User: The target is bacterial single-stranded DNA-binding protein.

Target sequence: MRGVNKVILVGSLGANPQSKNFPNGGSYAQFSIATSERWQDQRSGEWRENTEWHRIVAYGRLGEIALQYLTKGAKVYIEGSLHTRKWTDEKRIERYVTEVKVIQMQRLDTQPIANPV

Starting binder: GPPPPSPAAARRRRAVQADPELRALRAEALRLFLDVLDNGSPERILRYARMYVRAIREYQRGSPRVRAMIERFIREIRQ

Structure prediction before any mutation:
Amino acid sequence: MRGVNKVILVGSLGANPQSKNFPNGGSYAQFSIATSERWQDQRSGEWRENTEWHRIVAYGRLGEIALQYLTKGAKVYIEGSLHTRKWTDEKRIERYVTEVKVIQMQRLDTQPIANPV
Amino acid sequence: GPPPPSPAAARRRRAVQADPELRALRAEALRLFLDVLDNGSPERILRYARMYVRAIREYQRGSPRVRAMIERFIREIRQ
Repeated sequence: MRGVNKVILVGSLGANPQSKNFPNGGSYAQFSIATSERWQDQRSGEWRENTEWHRIVAYGRLGEIALQYLTKGAKVYIEGSLHTRKWTDEKRIERYVTEVKVIQMQRLDTQPIANPV
Repeated sequence: GPPPPSPAAARRRRAVQADPELRALRAEALRLFLDVLDNGSPERILRYARMYVRAIREYQRGSPRVRAMIERFIREIRQ
């Protein structure tokens, strides 16, 4: 059975994107996006908030655009897919991390350039 | 990379992007959308982010449909 692997995120960057290297050469962009939920506690009347951080990876031209145009605090729209990779930490323990691989992204908090890159 | 646009497509893109009324509509759409990003429910944010992104991409392409798309966006987001 085929399935659907689709993620849609609207959120804000926590820091500038970083360029990362593949083991065999080449590079990609990595950054994190915060999404927040707010609600009012019905008993106390206080506003509460929960923030979730999403690790984003952008390859190829999308990575180049992210490194050039995205900065801390930017509001972005992301469409992508979940991808889990294995890595080995400094203690030689294998770890798994789930990332959102970008298929489409758009910065939301600026006017688009008339001649886009 | 992608092929260069045809001469006709390049002319349409320039005309769309030079139109001061369309630029004003886009500025209004951005203002309204930023308010939704700050104050809207998750459902409103998702709906209008997707509409906004589609309109921006048509603007970048110089599509003749972009004015109608932006006007619809403004009308619906104000409801």

Expert: All structures and binding effects discussed here are computed predictions, not experimental measurements.

User: What does the binder substitution L37M do?

Expert: Leu37 rests against the target's Lys75 and Leu108. With methionine, predicted binding is essentially unchanged, so the starting binder remains the template. Met37 trades target Leu108 for Val10, probably an even hydrophobic exchange.

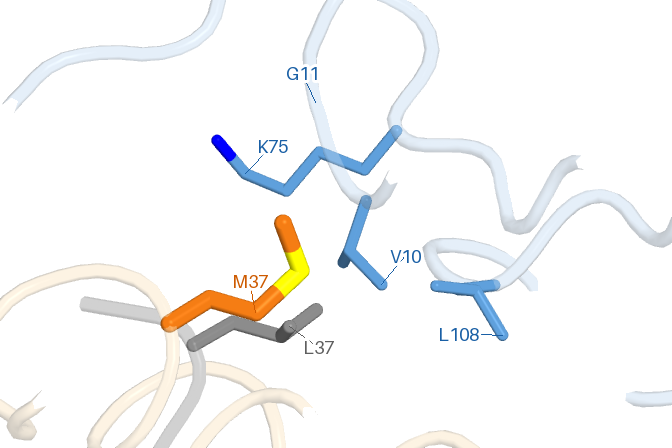
L37M beside target Val10, Lys75 and Leu108, with the old side chain gray, the new one orange and the target blue. Throughout, dashed lines are the polar contacts of just the one model drawn; the text goes by what most predictions agree on, which may be fewer bonds.

User: What about R26N+Y52L?

Expert: Arg26, in helix 2, hydrogen-bonds to target Gln111 and touches Pro112, while Tyr52, in helix 3, meets target Leu108. Predicted binding is improved, and this becomes the template. Asn26 keeps the Pro112 contact and Leu52 the Leu108 contact. Binder Arg50 gains a hydrogen bond to target Tyr77, although binder Asp38 loses its salt bridge to Lys75. Smaller side chains may let the helices settle better, but neither substitution can be credited alone.

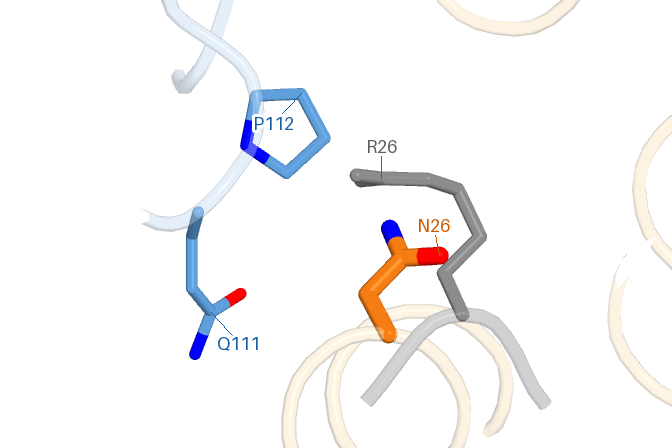
R26N with target Gln111 and Pro112.

User: And A49I+R50H?

Expert: Ala49 grazes target Val10, Tyr77 and Leu108; Arg50 bonds to target Tyr77 and forms a salt bridge with Glu79. The calculation strongly disfavors this variant. Ile49 presses on all three neighbors, but His50 loses both polar links. That loss, or crowding at 49, may be responsible.

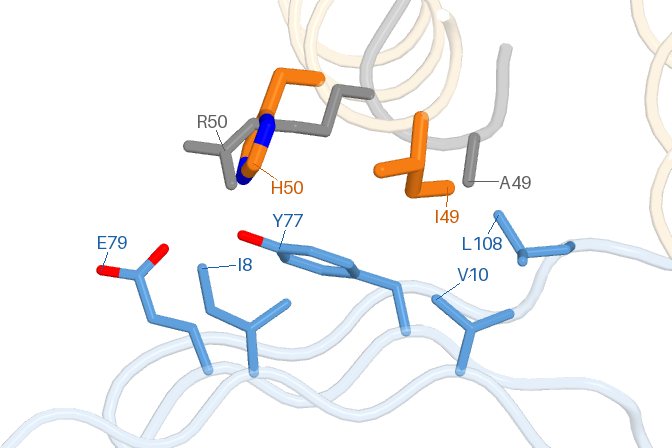
A49I+R50H among target Ile8, Val10, Tyr77, Glu79 and Leu108.

User: How does N26V+L52F fare?

Expert: Asn26 touches target Pro112, and Leu52 target Leu108. Predicted binding is weaker. Both replacements keep those partners, while binder Leu30 loses target Gln111; the contacts offer no clear explanation.

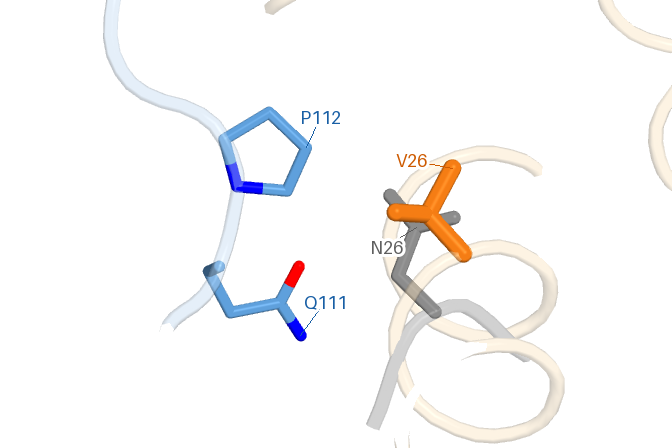
N26V near target Gln111 and Pro112.

User: What happens with L46K+Q60E?

Expert: In helix 3, Leu46 brushes target Ile8 and Tyr77, and Gln60 brushes target Gln106. Predicted binding is greatly reduced, and the binder cannot be placed reliably. A charge at 46 may suit its hydrophobic surroundings poorly, though Glu60 could also contribute.

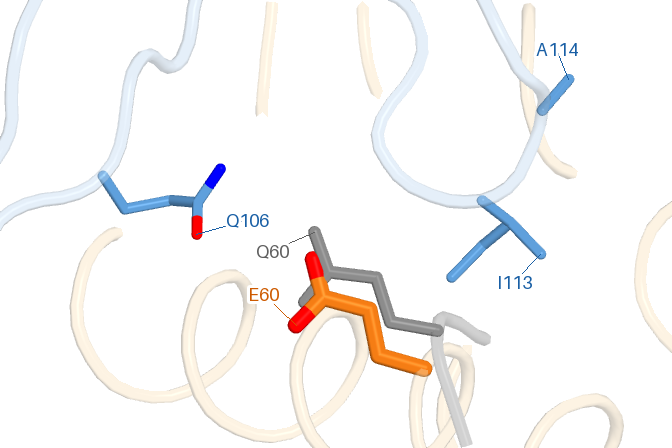
Q60E with target Gln106, Ile113 and Ala114.

User: And L34M+L46G?

Expert: Leu34 lies against target Asp109, with Leu46 just reaching target Ile8 and Tyr77. The calculation disfavors the pair. Met34 adds target Leu108, but Gly46 has no stable contact and binder Arg50 loses its hydrogen bond to Tyr77. Glycine may loosen helix 3.

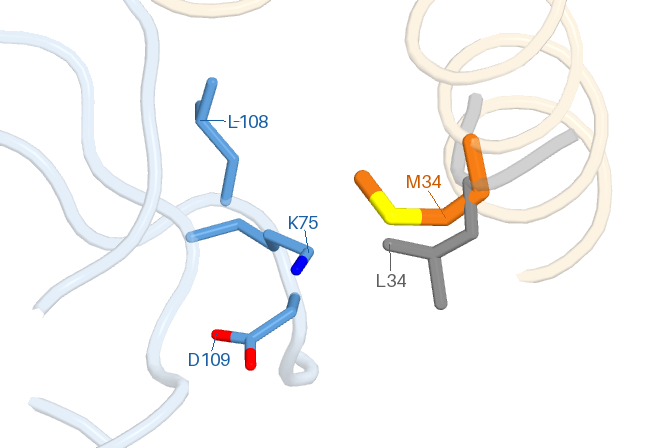
L34M beside target Lys75, Leu108 and Asp109.

User: What does R23N do?

Expert: Arg23, in helix 2, only skims target Gln111. Predicted binding is about the same, and the template keeps arginine. Asn23 makes no lasting contact, but there is apparently little to lose in this template.

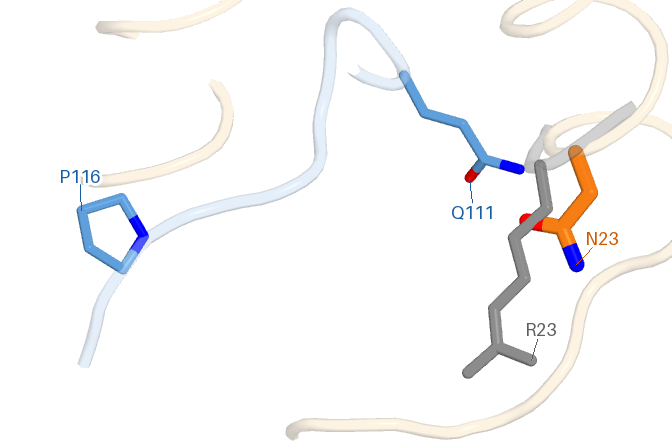
R23N with target Gln111 and Pro116.

User: And S63D?

Expert: Ser63 sits in a binder loop with no regular target partner. Predicted binding is effectively unchanged, so serine stays. Asp63 finds no partner either, which probably explains why the charge matters little.

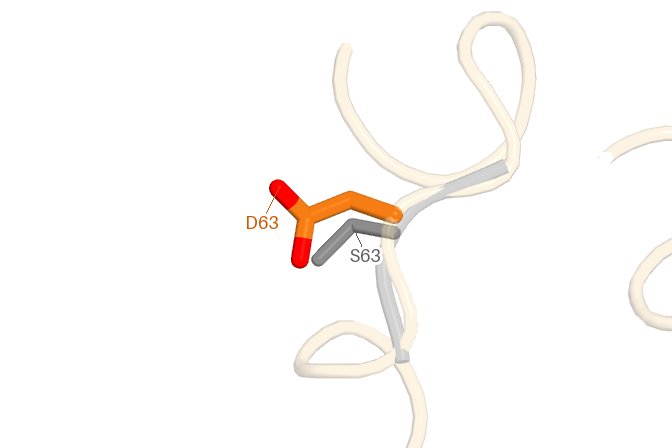
S63D, with no target residue close enough to draw.

User: How about L30I+I70F?

Expert: Leu30, in helix 2, lies along target loop residues Asp109, Thr110 and Gln111; Ile70, in helix 4, has no stable target contact. The calculation favors this variant, making it the template. Ile30 keeps the same partners, Phe70 stays off the interface, and binder Arg23 gains a backbone hydrogen bond to Gln111. Isoleucine's branching may fit the loop better, though this pair cannot separate the two effects.

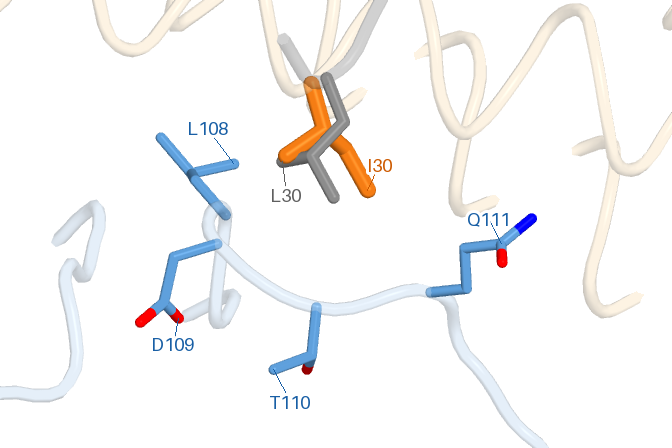
L30I against target Leu108 through Gln111.

User: What about I30L+R61E?

Expert: Ile30 touches target Asp109 through Gln111, while Arg61 has no consistent target partner. Predicted binding is reduced. Leu30 adds target Leu108 and Glu61 stays unengaged, but binder Leu34 loses target Lys75, and Arg50 its hydrogen bond to target Tyr77. Leucine may shift the helices, although the charge reversal could matter too.

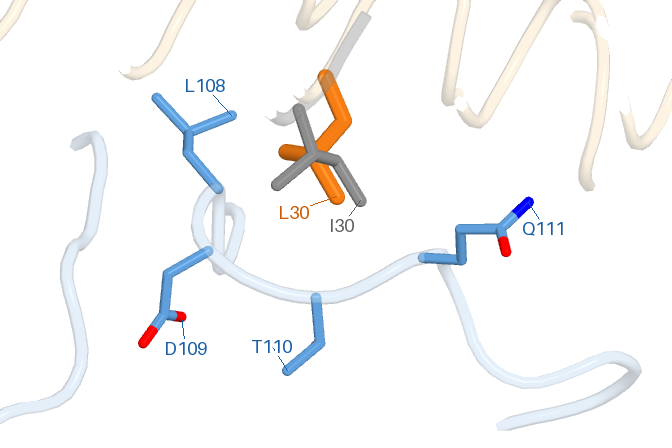
I30L alongside target Leu108 through Gln111.

User: What does Y59M do?

Expert: Tyr59, in helix 3, leans on target Pro112. Predicted binding is stronger, and Met59 joins the template. It makes no persistent target contact itself, but binder Arg23 now lies against target Gln111 and adds hydrogen bonds to it and to the Pro112 backbone. Removing the bulky ring may free the target's loop to settle against helix 2.

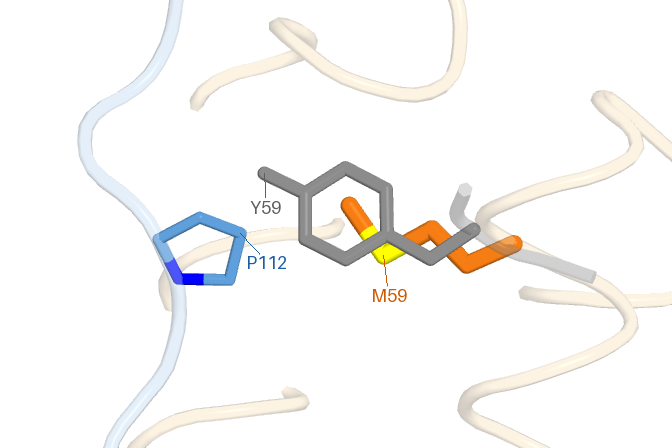
Y59M near target Pro112.

User: And D38S+A49K?

Expert: Binder Asp38 makes a backbone hydrogen bond to target Arg38, and Ala49 lightly touches target Val10, Tyr77 and Leu108. Predicted binding is far weaker, and the binder docks differently. Ser38 loses its hold, while Lys49 meets Tyr77 and bonds to target Gln104. Together with the Ile49 variant, this suggests little room at 49, though neither tests it alone.

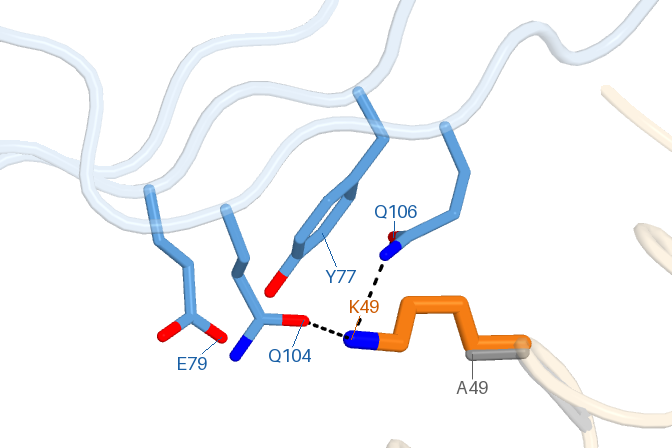
A49K with target Tyr77, Glu79, Gln104 and Gln106, the old binder overlaid on the new pose.

User: How does N26D fare?

Expert: In this template, Asn26 touches and hydrogen-bonds to target Gln111. Aspartate is disfavored by the calculation. It contacts target Gln111 and Pro112 without that bond, and binder Arg23 loses its bond to the Pro112 backbone. Aspartate's side chain is similar in size but cannot donate a hydrogen bond, and its charge may divert Arg23.

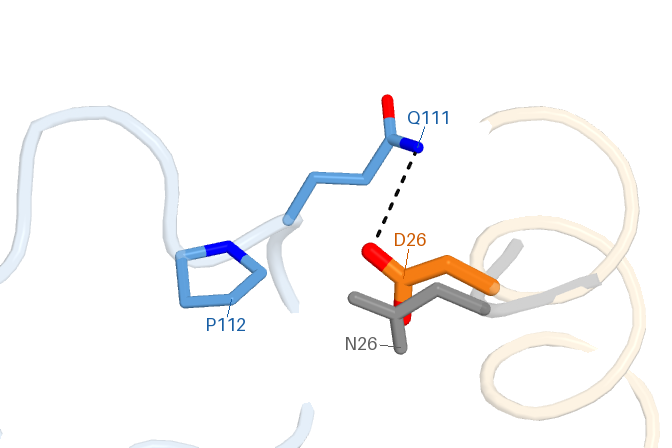
N26D beside target Gln111 and Pro112.

User: What about I30L alone?

Expert: Ile30 now rests on target Asp109 and Thr110. Leucine reduces predicted binding. It touches target Leu108, Thr110 and Gln111, while binder Arg23 and Asn26 lose hydrogen bonds to the loop. Since the two side chains are isomers, shape is the likely cause.

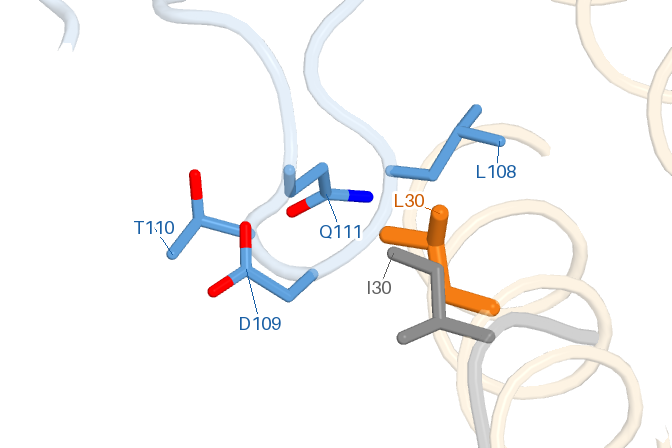
I30L with target Leu108 through Gln111.

User: And I30F?

Expert: This replaces the same isoleucine against target Asp109 and Thr110. Predicted binding is weaker. Phe30 reaches target Lys75, Leu108 and Asp109, and binder Arg23 loses its grip on target Gln111. Like leucine, the ring may hold the loop in a less suitable position.

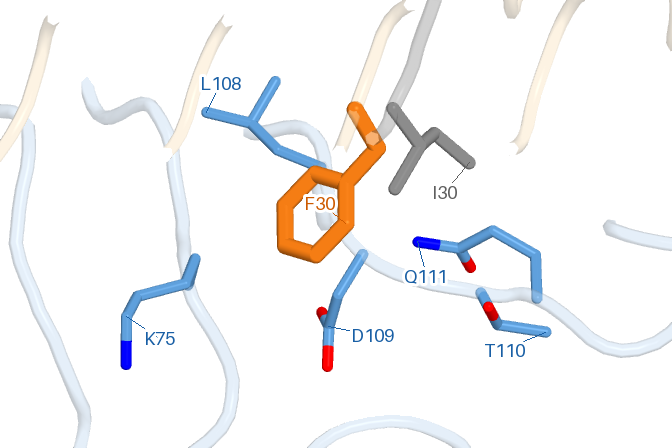
I30F among target Lys75 and Leu108 through Gln111.

User: What happens with A15P+N26F?

Expert: Ala15, in helix 1, grazes target Val117, and Asn26 bonds to target Gln111. The calculation disfavors the variant. Pro15 has no stable contact, Phe26 touches target Gln111 and Pro112 without hydrogen bonding, and binder Arg23 loses part of its hold. Lost polar contacts or a helix distorted by proline could each explain it.

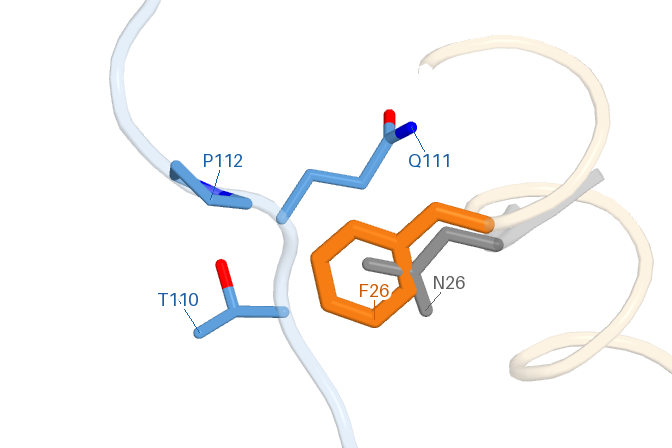
N26F near target Thr110, Gln111 and Pro112.

User: And R14L+R23Y?

Expert: Arg14 skims target Val117, whereas Arg23 bonds to target Gln111 and the Pro112 backbone and touches Ala114. Predicted binding is reduced. Leu14 finds no lasting partner, Tyr23 keeps only the backbone bond to Gln111, and binder Asn26 loses its hydrogen bond. Arginine at 23 probably matters more now that it engages the loop than it does in the template used for R23N, although R14L may contribute.

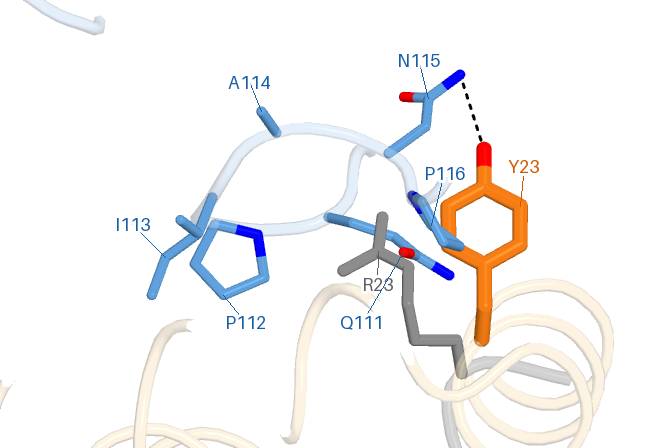
R23Y beside target Gln111 through Pro116.

User: Which design comes out best overall?

Expert: The template carrying R26N+L30I+Y52L+Y59M+I70F, which has much stronger predicted binding than the starting binder and a confidently modelled interface.

Its sequence: GPPPPSPAAARRRRAVQADPELRALNAEAIRLFLDVLDNGSPERILRYARMLVRAIREMQRGSPRVRAMFERFIREIRQ

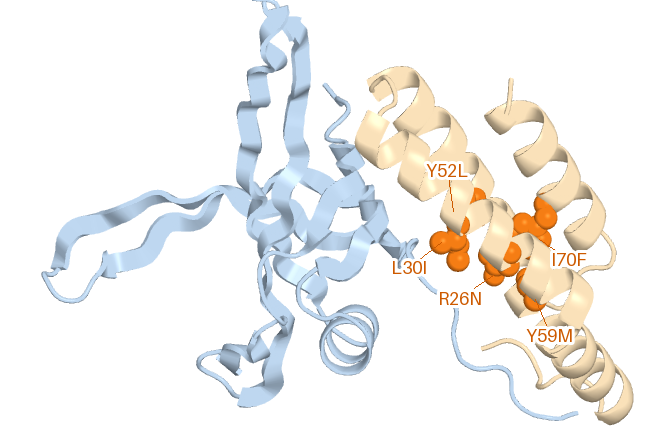
The final complex, with the target pale blue, the binder pale orange and side chains that differ from the start as orange spheres.

User: What does this target want from a binder?

Expert: The predictions favor a helix 2 that holds the target's loop from Asp109 to Ala114. That means arginine at 23 and neutral asparagine at 26 for hydrogen bonding, with isoleucine rather than leucine or phenylalanine at 30. Methionine is preferred to tyrosine at 59, apparently for indirect reasons.

On the target's strands, binder Arg50 links to Tyr77 and Glu79, and binder Arg57 to Gln106 and the Met105 backbone. The binder's hydrophobic Phe33, Leu34, Leu37, Ile45, Leu52, Val53 and Ile56 cover target Val10, Lys75, Tyr77, Gln106 and Leu108. Methionine is tolerated at 37, while the roles of 33, 45, 53, 56 and 57 rest on modelled contacts alone.

The predictions disfavor aspartate at 26. Less certainly, because the substitutions come in pairs, they also argue against hydrophobic residues at 26, glycine or lysine at 46, larger side chains at 49, and losing Arg50 or an engaged Arg23.